The target was the gliding motility protein GldC from Saprospirales.

Target sequence: MGNSKKNDYITLEIELDDKKMPSKINWSASGQRNEEAQSDEVKAFFLTMFDAKSRDTLEIDLWTTKMQIIEMDRFVFQSLNALTKLYIRSTNNRQLAEQMQQFVQYFGQKTEIIK

Starting minibinder sequence: GKEKKLTITIIFNSEENAIEFIFAIELDEEELEELVEELEALIEEDNDEDSSVEVVDGKTLVLRIRAKDGSITDAQKQYIRVFMRRVLGPSINL

Co-folded model of the target and the binder:
Amino acid sequence: MGNSKKNDYITLEIELDDKKMPSKINWSASGQRNEEAQSDEVKAFFLTMFDAKSRDTLEIDLWTTKMQIIEMDRFVFQSLNALTKLYIRSTNNRQLAEQMQQFVQYFGQKTEIIK
Amino acid sequence: GKEKKLTITIIFNSEENAIEFIFAIELDEEELEELVEELEALIEEDNDEDSSVEVVDGKTLVLRIRAKDGSITDAQKQYIRVFMRRVLGPSINL
Repeated sequence: MGNSKKNDYITLEIELDDKKMPSKINWSASGQRNEEAQSDEVKAFFLTMFDAKSRDTLEIDLWTTKMQIIEMDRFVFQSLNALTKLYIRSTNNRQLAEQMQQFVQYFGQKTEIIK
Repeated sequence: GKEKKLTITIIFNSEENAIEFIFAIELDEEELEELVEELEALIEEDNDEDSSVEVVDGKTLVLRIRAKDGSITDAQKQYIRVFMRRVLGPSINL
């Protein structure tokens, strides 16, 4: 079979300081319909992949030394919310998704992200 | 010490149902030799034909892992763990 020329990719470039700690992270991705390359600086990423054969999850996550606790609270809050939406979209388990949303609301209130 | 850049690239080949991970970092000569030897031994022990480690321009270590059928083996996860433990500070846990 011939090789495809249209590979999509994501690149994470992590600058490490002299203590080998992440000091700056940039992501970029292959171009899409809008023709603009997507690239930006981020302070954290959380990448997970569910393996089709082993059914285990590979996780790679890093954050820069400049990430503040309040920023991490916001990142985790938003990630939990995204996971709740993913779960309802993929399983249609409304009852459990509602329980997940209740925890997300609790998390947001305890971290003072929401009232 | 000198600041270093770690690059992680994930390539999605939908026609071959394959995902490729590429980890690259510039290392000094001693770290390069040690990490190359360690990774090569792990790959050879597993007889992993879908992974490789190479040195580019005499200073950049490139670890390539091809996850056929979207599957990363336990051995391949260990290559990633060994790599990250060497290139990141000891307080970072993966």

None of these binders was made or tested; all structures and binding effects are predictions.

In the first trial, the binding prediction for E3D/E15R/M84Y/L88H was a large loss. Binder loop residue Leu88 had rested against target Leu16, whereas His88 hydrogen-bonded to the backbone of target Lys19 and Lys20, and binder Arg86 and Gly89 lost their bonds to that lysine. Binder Arg15 also brought a positive charge near target Lys5. These costs may have outweighed new packing between binder Tyr84 and target Ile60. The starting design remained the parent.

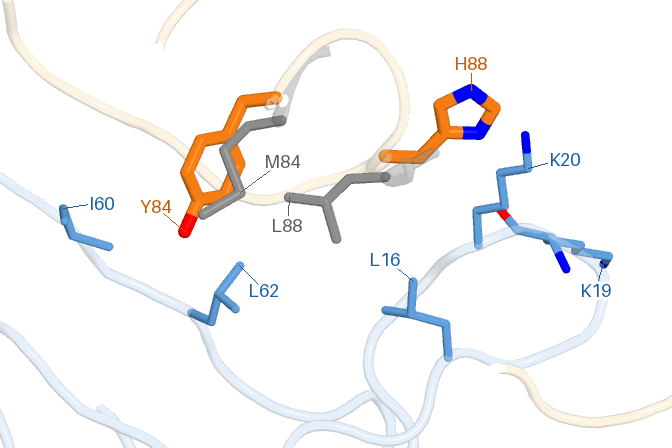
L88H and M84Y, with old side chains in gray, new ones in orange, and target Leu16, Lys19, Lys20, Ile60 and Leu62 in blue. Each close-up shows one of several predicted models, with close polar atoms joined by dashes; some don't hold up in repeat predictions, and the text doesn't count them.

With K4R/T7I/E20D/L88V in place, the binder was predicted to engage the target better than the parent did. Binder Val88 kept the contact with target Leu16 and added Pro22, suggesting that a compact, nonpolar side chain suited this patch. The other substitutions left their own contacts unchanged, although none was tried alone to settle the credit. All four were carried forward in the new parent.

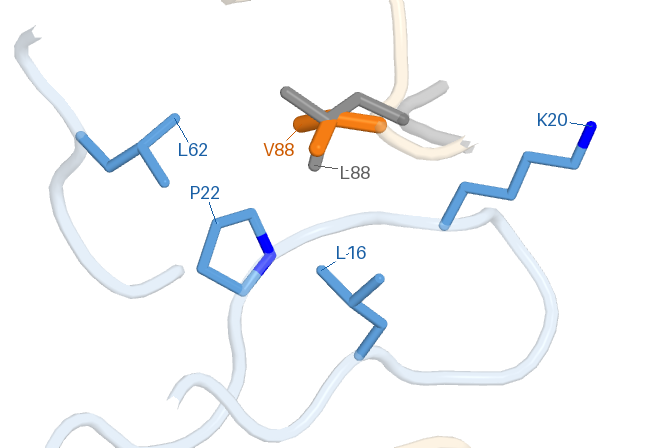
L88V with target Leu16, Lys20, Pro22 and Leu62.

The computed verdict on R4Q/K5D/N93Y was detrimental. In the binder's first strand, Gln4 preserved the backbone hydrogen bond to target Leu16, but Asp5 placed a negative charge near target Glu15, making repulsion a plausible cause. Binder Tyr93 found no lasting contact.

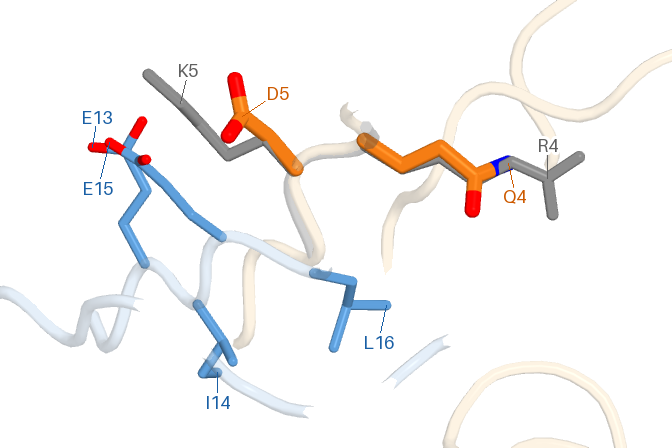
R4Q and K5D with target Glu13, Ile14, Glu15 and Leu16.

The G1R/F12H/V88Y variant was dropped, with far weaker predicted binding. Phe12, in the binder's first strand, had packed against target Asp8 and Ile10; the smaller, more polar histidine kept only the backbone bond to Asp8. Binder Tyr88 reached target Leu62, but its neighbor Gly89 lost the backbone bond to target Lys20. Either site could have contributed.

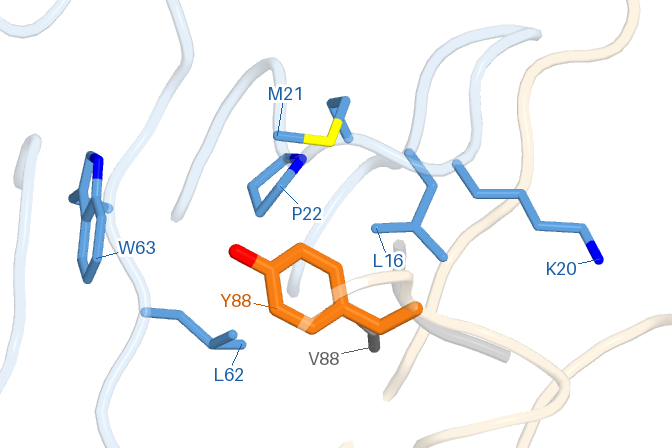
V88Y with target Leu16, Lys20, Pro22 and Leu62.

The binding call for R4Q/K5V/I7R/F12Y was a predicted loss. Binder Arg7 gained a salt bridge to target Glu13, yet Tyr12 gave up phenylalanine's packing on target Asp8 and Ile10. Even an added hydroxyl may have been unwelcome there, though R4Q had also appeared in an earlier loss.

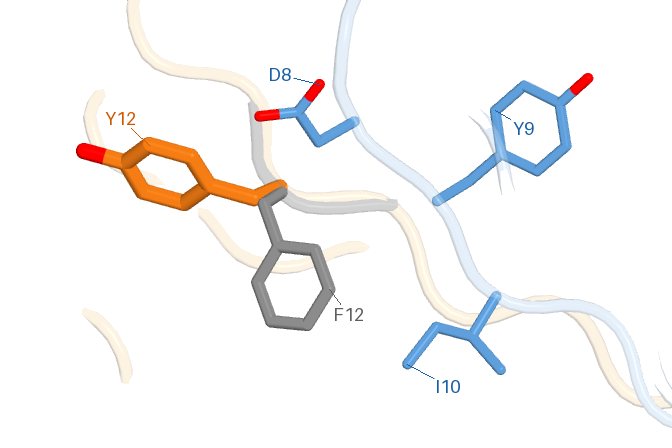
F12Y with target Asp8, Tyr9 and Ile10.

With I8V/F12I/E15P/K77L, modelled binding was much worse than the parent's. The binder's first strand stayed paired with the target, but the shorter Val8 no longer packed on target Ile14, and Ile12 missed target Ile10. A new contact from binder Leu77 to target Leu58 apparently could not compensate. Backbone pairing alone seemed insufficient.

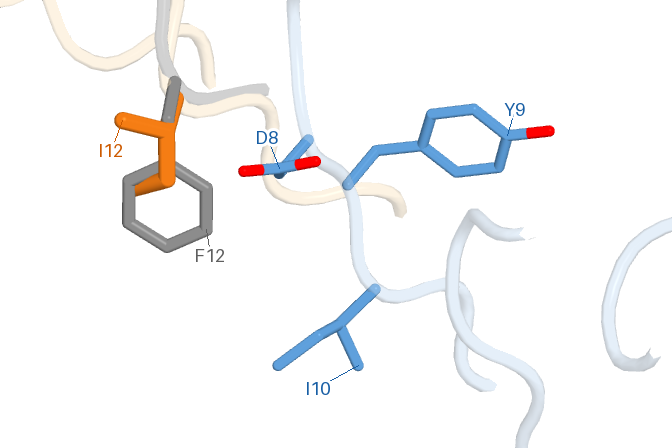
F12I with target Asp8, Tyr9 and Ile10.

The prediction judged I7Y/I72A/G89D inconsequential. Binder Tyr7 leaned on target Glu13, and loop residue Asp89 added packing against target Lys20 and Met21. Binder Ala72 retained the hydrogen bond to target Asp51, as a backbone interaction can despite a shortened side chain. The extra contacts brought no evident benefit, and the parent was retained.

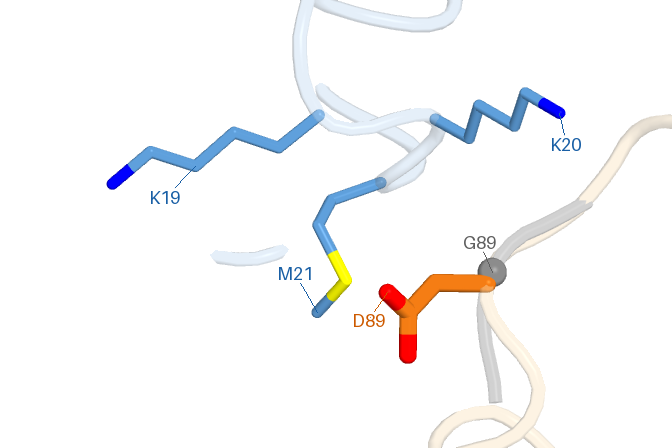
G89D with target Lys19, Lys20 and Met21.

The E3N/F23G/V87P/L94E variant was discarded for a large predicted loss. Binder Phe23, in the second strand, and Leu94, at the chain's end, had both covered target Ile60; neither replacement held any stable contact. Glycine in a strand and proline in the second helix could also have unsettled the binder's fold. Binder Asn3 only grazed the target.

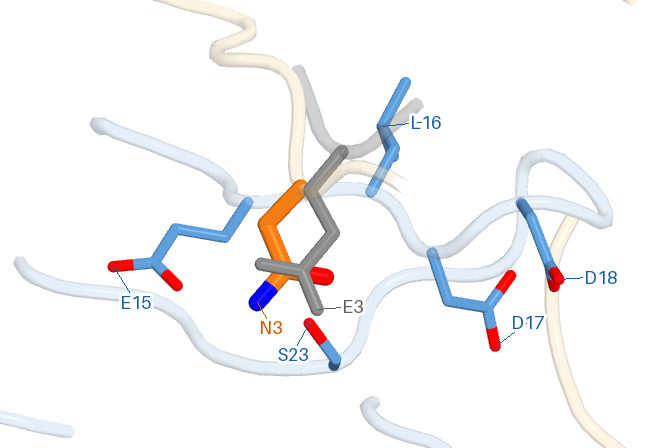
E3N with target Glu15, Leu16, Asp17, Asp18 and Ser23.

For F12V/I72A/V88A, the computed binding call was a large loss. Binder Val12 lost the packing on target Asp8 and Ile10, while Ala88 lost that on target Leu16 and Pro22. Since I72A had been tolerated in another combination, these two truncations were the likelier causes.

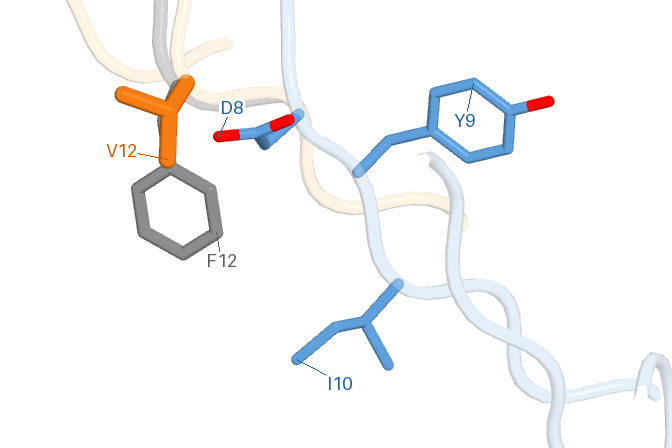
F12V with target Asp8, Tyr9 and Ile10.

With T9D/I80M/L94V in place, predicted binding was better than the parent's. Binder Thr9 had only brushed the target strand, whereas Asp9 packed against and hydrogen-bonded to target Thr11, whose hydroxyl is a natural partner for a carboxylate. In the binder's second helix, the longer, flexible Met80 settled onto target Leu58. Together these gains may have outweighed the packing on target Ile60 that binder Val94 surrendered. This variant became the parent.

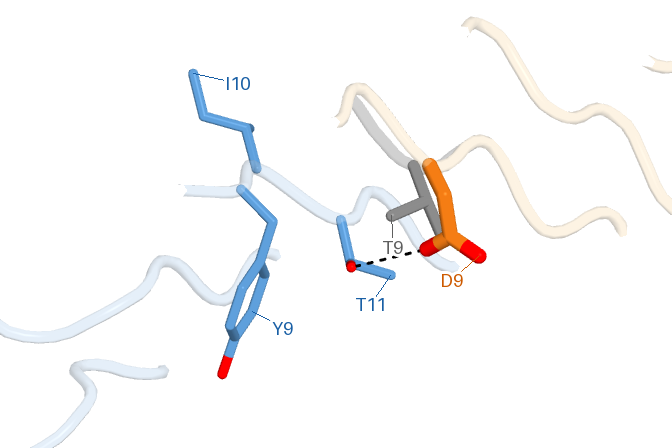
T9D with target Tyr9, Ile10 and Thr11.

The computed verdict on G1Y/K2N/L6W/I8H was severely detrimental. Binder Leu6 and Ile8 had both packed on target Ile14 from the paired strand. Bulky tryptophan and polar histidine may have spoiled that fit, but the variant could not be placed reliably on the target, so its contacts offered no explanation.

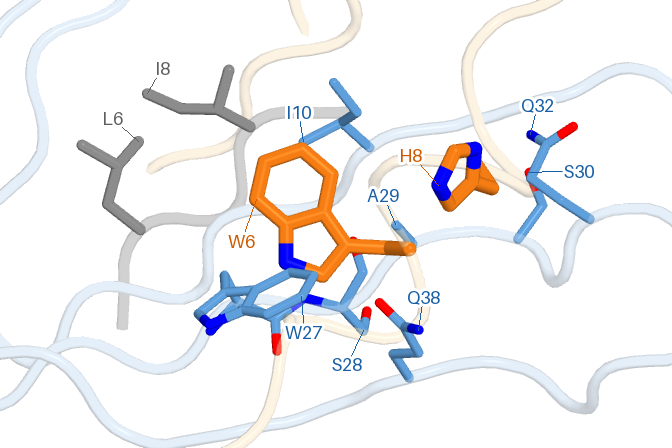
L6W and I8H laid onto the parent's pose, with target residues including Ile10, Trp27, Ser28 and Ala29.

The I8Y/D9K/I72R/R86Y variant was set aside as a weaker predicted binder. Binder Tyr8 reached beyond target Ile14 to Phe45, Ile60 and Leu62. However, binder Lys9 lost the hydrogen bond to target Thr11, and binder Tyr86 and Gly89 no longer bonded to target Lys20. Broader hydrophobic contact apparently did not repay those losses.

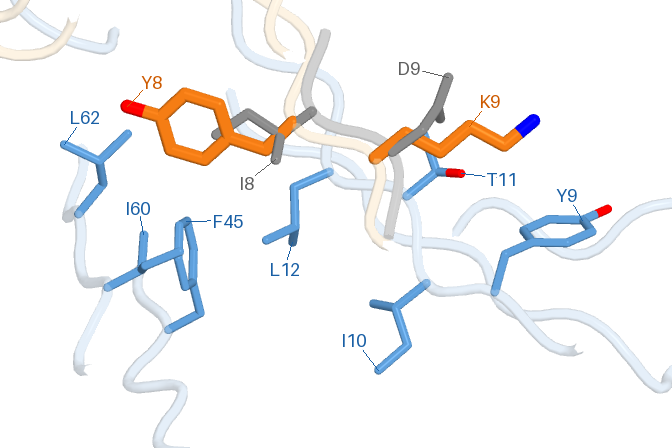
I8Y and D9K with target Tyr9, Thr11, Phe45, Ile60 and Leu62.

The binding prediction for R64F/K77R/P90V was essentially no change. Arg77, in the binder's second helix, packed on target Leu58, and loop residue Val90 met target Met21, while binder position 64 stayed off the interface. The added contacts did not translate into a gain, and the parent stood.

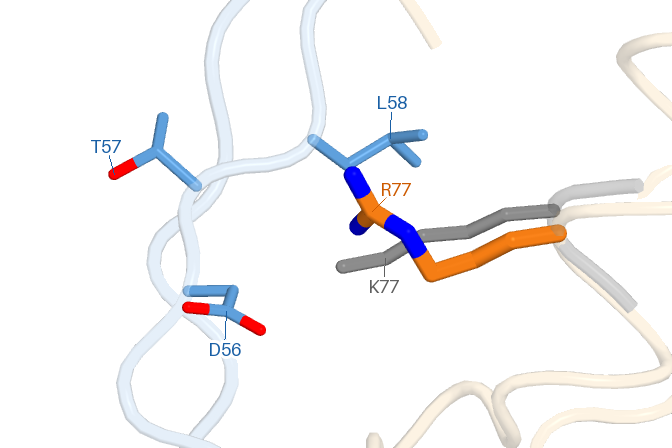
K77R with target Asp56, Thr57 and Leu58.

With E3P/R64F/K77R, the binder was expected to engage the target about as well as the parent, which was kept. Binder position 3 remained peripheral, and this time Arg77 merely skimmed target Leu58 and its neighbors, suggesting that its earlier packing had been marginal.

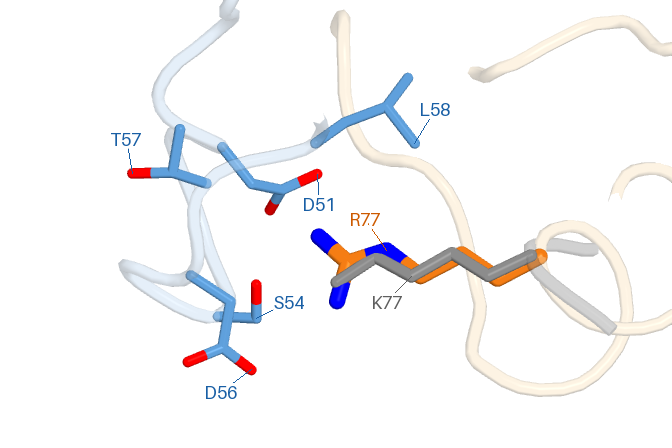
K77R with target Asp51, Ser54, Asp56, Thr57 and Leu58.

The prediction rated R4K/L6W/I10L strongly detrimental. All three binder positions kept their backbone bonds, and Trp6 added target Leu62 to its contact with Ile14, although binder Phe21 left target Leu58. The contacts did not explain so large a loss. L6W had now appeared in two heavy losses, so excess bulk was a reasonable suspicion.

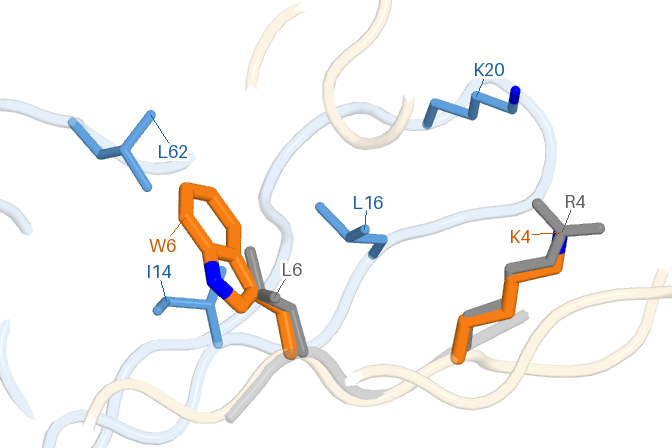
L6W and R4K with target Ile14, Leu16, Lys20 and Leu62.

The I10L/I72L/R86N variant brought neither predicted gain nor loss and was not adopted. Binder Leu10 added packing on target Leu47 and Met49, while Leu72 and Asn86 preserved their predecessors' contacts. This tolerance of I10L pointed further toward L6W as the problem in the preceding trial.

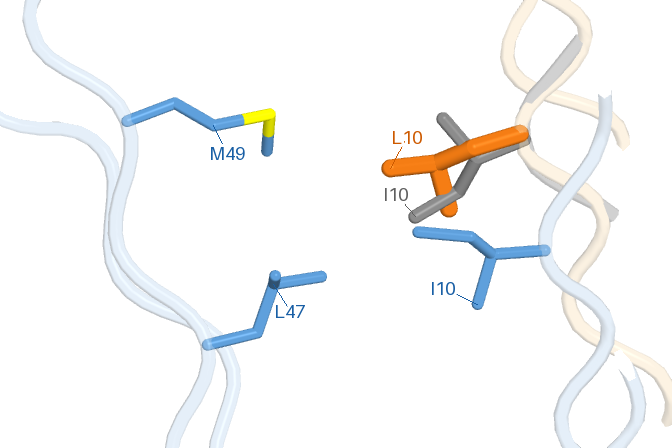
I10L with target Ile10, Leu47 and Met49.

The call for R4E/I8L/F12L/G70N was a large loss in predicted binding. Backbone pairing survived, but binder Leu8 shifted its packing from target Ile14 to Leu12. At binder position 12, leucine held target Asp8 but lost Tyr9 and Ile10, perhaps because it lacked phenylalanine's broad ring. Binder Glu4 and Asn70 made no new contacts.

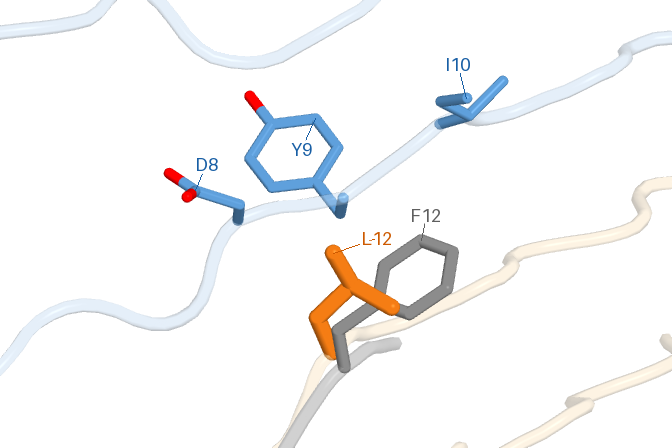
F12L with target Asp8, Tyr9 and Ile10.

With G1W/I7L/V88T in place, modelled engagement was worse than the parent's. Binder Trp1 found no partner, and Leu7 gained packing on target Thr11. Binder Thr88 lay against target Leu16 instead of Pro22. Threonine resembles valine in shape, so its hydroxyl may have been a poor match for this nonpolar patch.

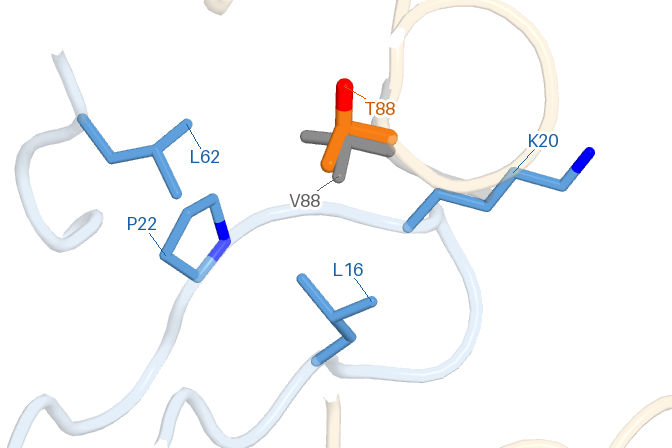
V88T with target Leu16, Lys20, Pro22 and Leu62.

The computed verdict on I10M/E31L/P90V was detrimental. Binder Met10 gained packing on target Ile10, Leu12 and Leu47, but Leu31, in the binder's first helix, could not replace glutamate's salt bridge to target Lys20. Binder Phe21 and Val88 also lost packing on target Leu58 and Pro22, respectively. As P90V had been tolerated before, the missing charge pair or crowding by methionine seemed the likelier cause.

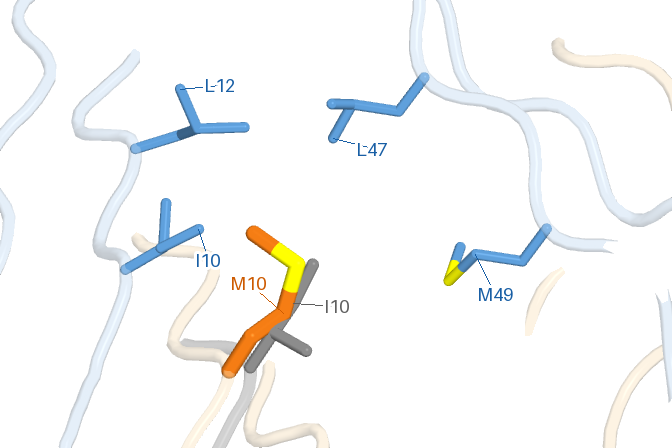
I10M with target Ile10, Leu12, Leu47 and Met49.

The best design overall combined K4R/T7I/E20D/L88V with T9D/I80M/L94V. It had a confidently modelled interface and was predicted to bind better than the starting design.

Final sequence: GKERKLIIDIIFNSEENAIDFIFAIELDEEELEELVEELEALIEEDNDEDSSVEVVDGKTLVLRIRAKDGSITDAQKQYMRVFMRRVVGPSINV

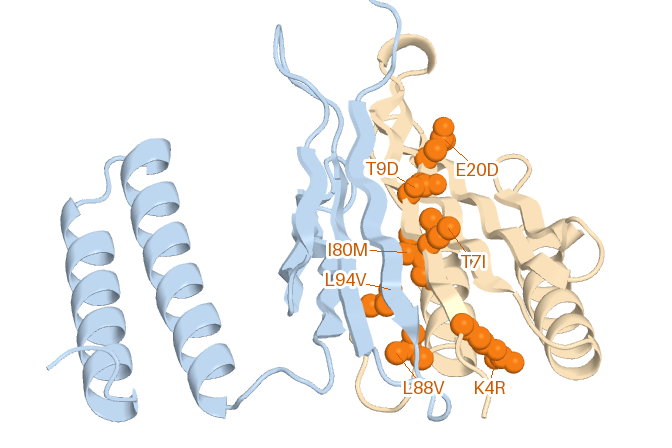
The final complex, with the target in pale blue, the binder in pale orange, and side chains that differ from the start as orange spheres.

The predictions favored a binder strand paired through positions 4, 6, 8, 10 and 12 with target Leu16, Ile14, Leu12, Ile10 and Asp8, respectively. Because substitutions always came in groups, the side-chain preferences remained inferences. The most consistent was for binder Phe12: every replacement lost packing on target Ile10 and belonged to a weaker predicted binder. Binder Leu6 and Ile8 suited target Ile14, position 10 accepted isoleucine or leucine, and Asp9 supplied a polar partner for target Thr11.

Beyond the strand, the predictions favored compact, nonpolar binder Val88 beside target Pro22, hydrophobic binder Phe21 and Met80 over target Leu58, and acidic binder Glu31 and Asp69 opposite target Lys20 and Lys53. Binder positions 72, 86 and 89 tolerated some changes that preserved their backbone bonds. The changes to avoid were tryptophan at binder position 6, an acid at 5, glycine at 23, and polar, bulky or very small residues at 88, along with trading established hydrogen bonds or salt bridges for extra packing.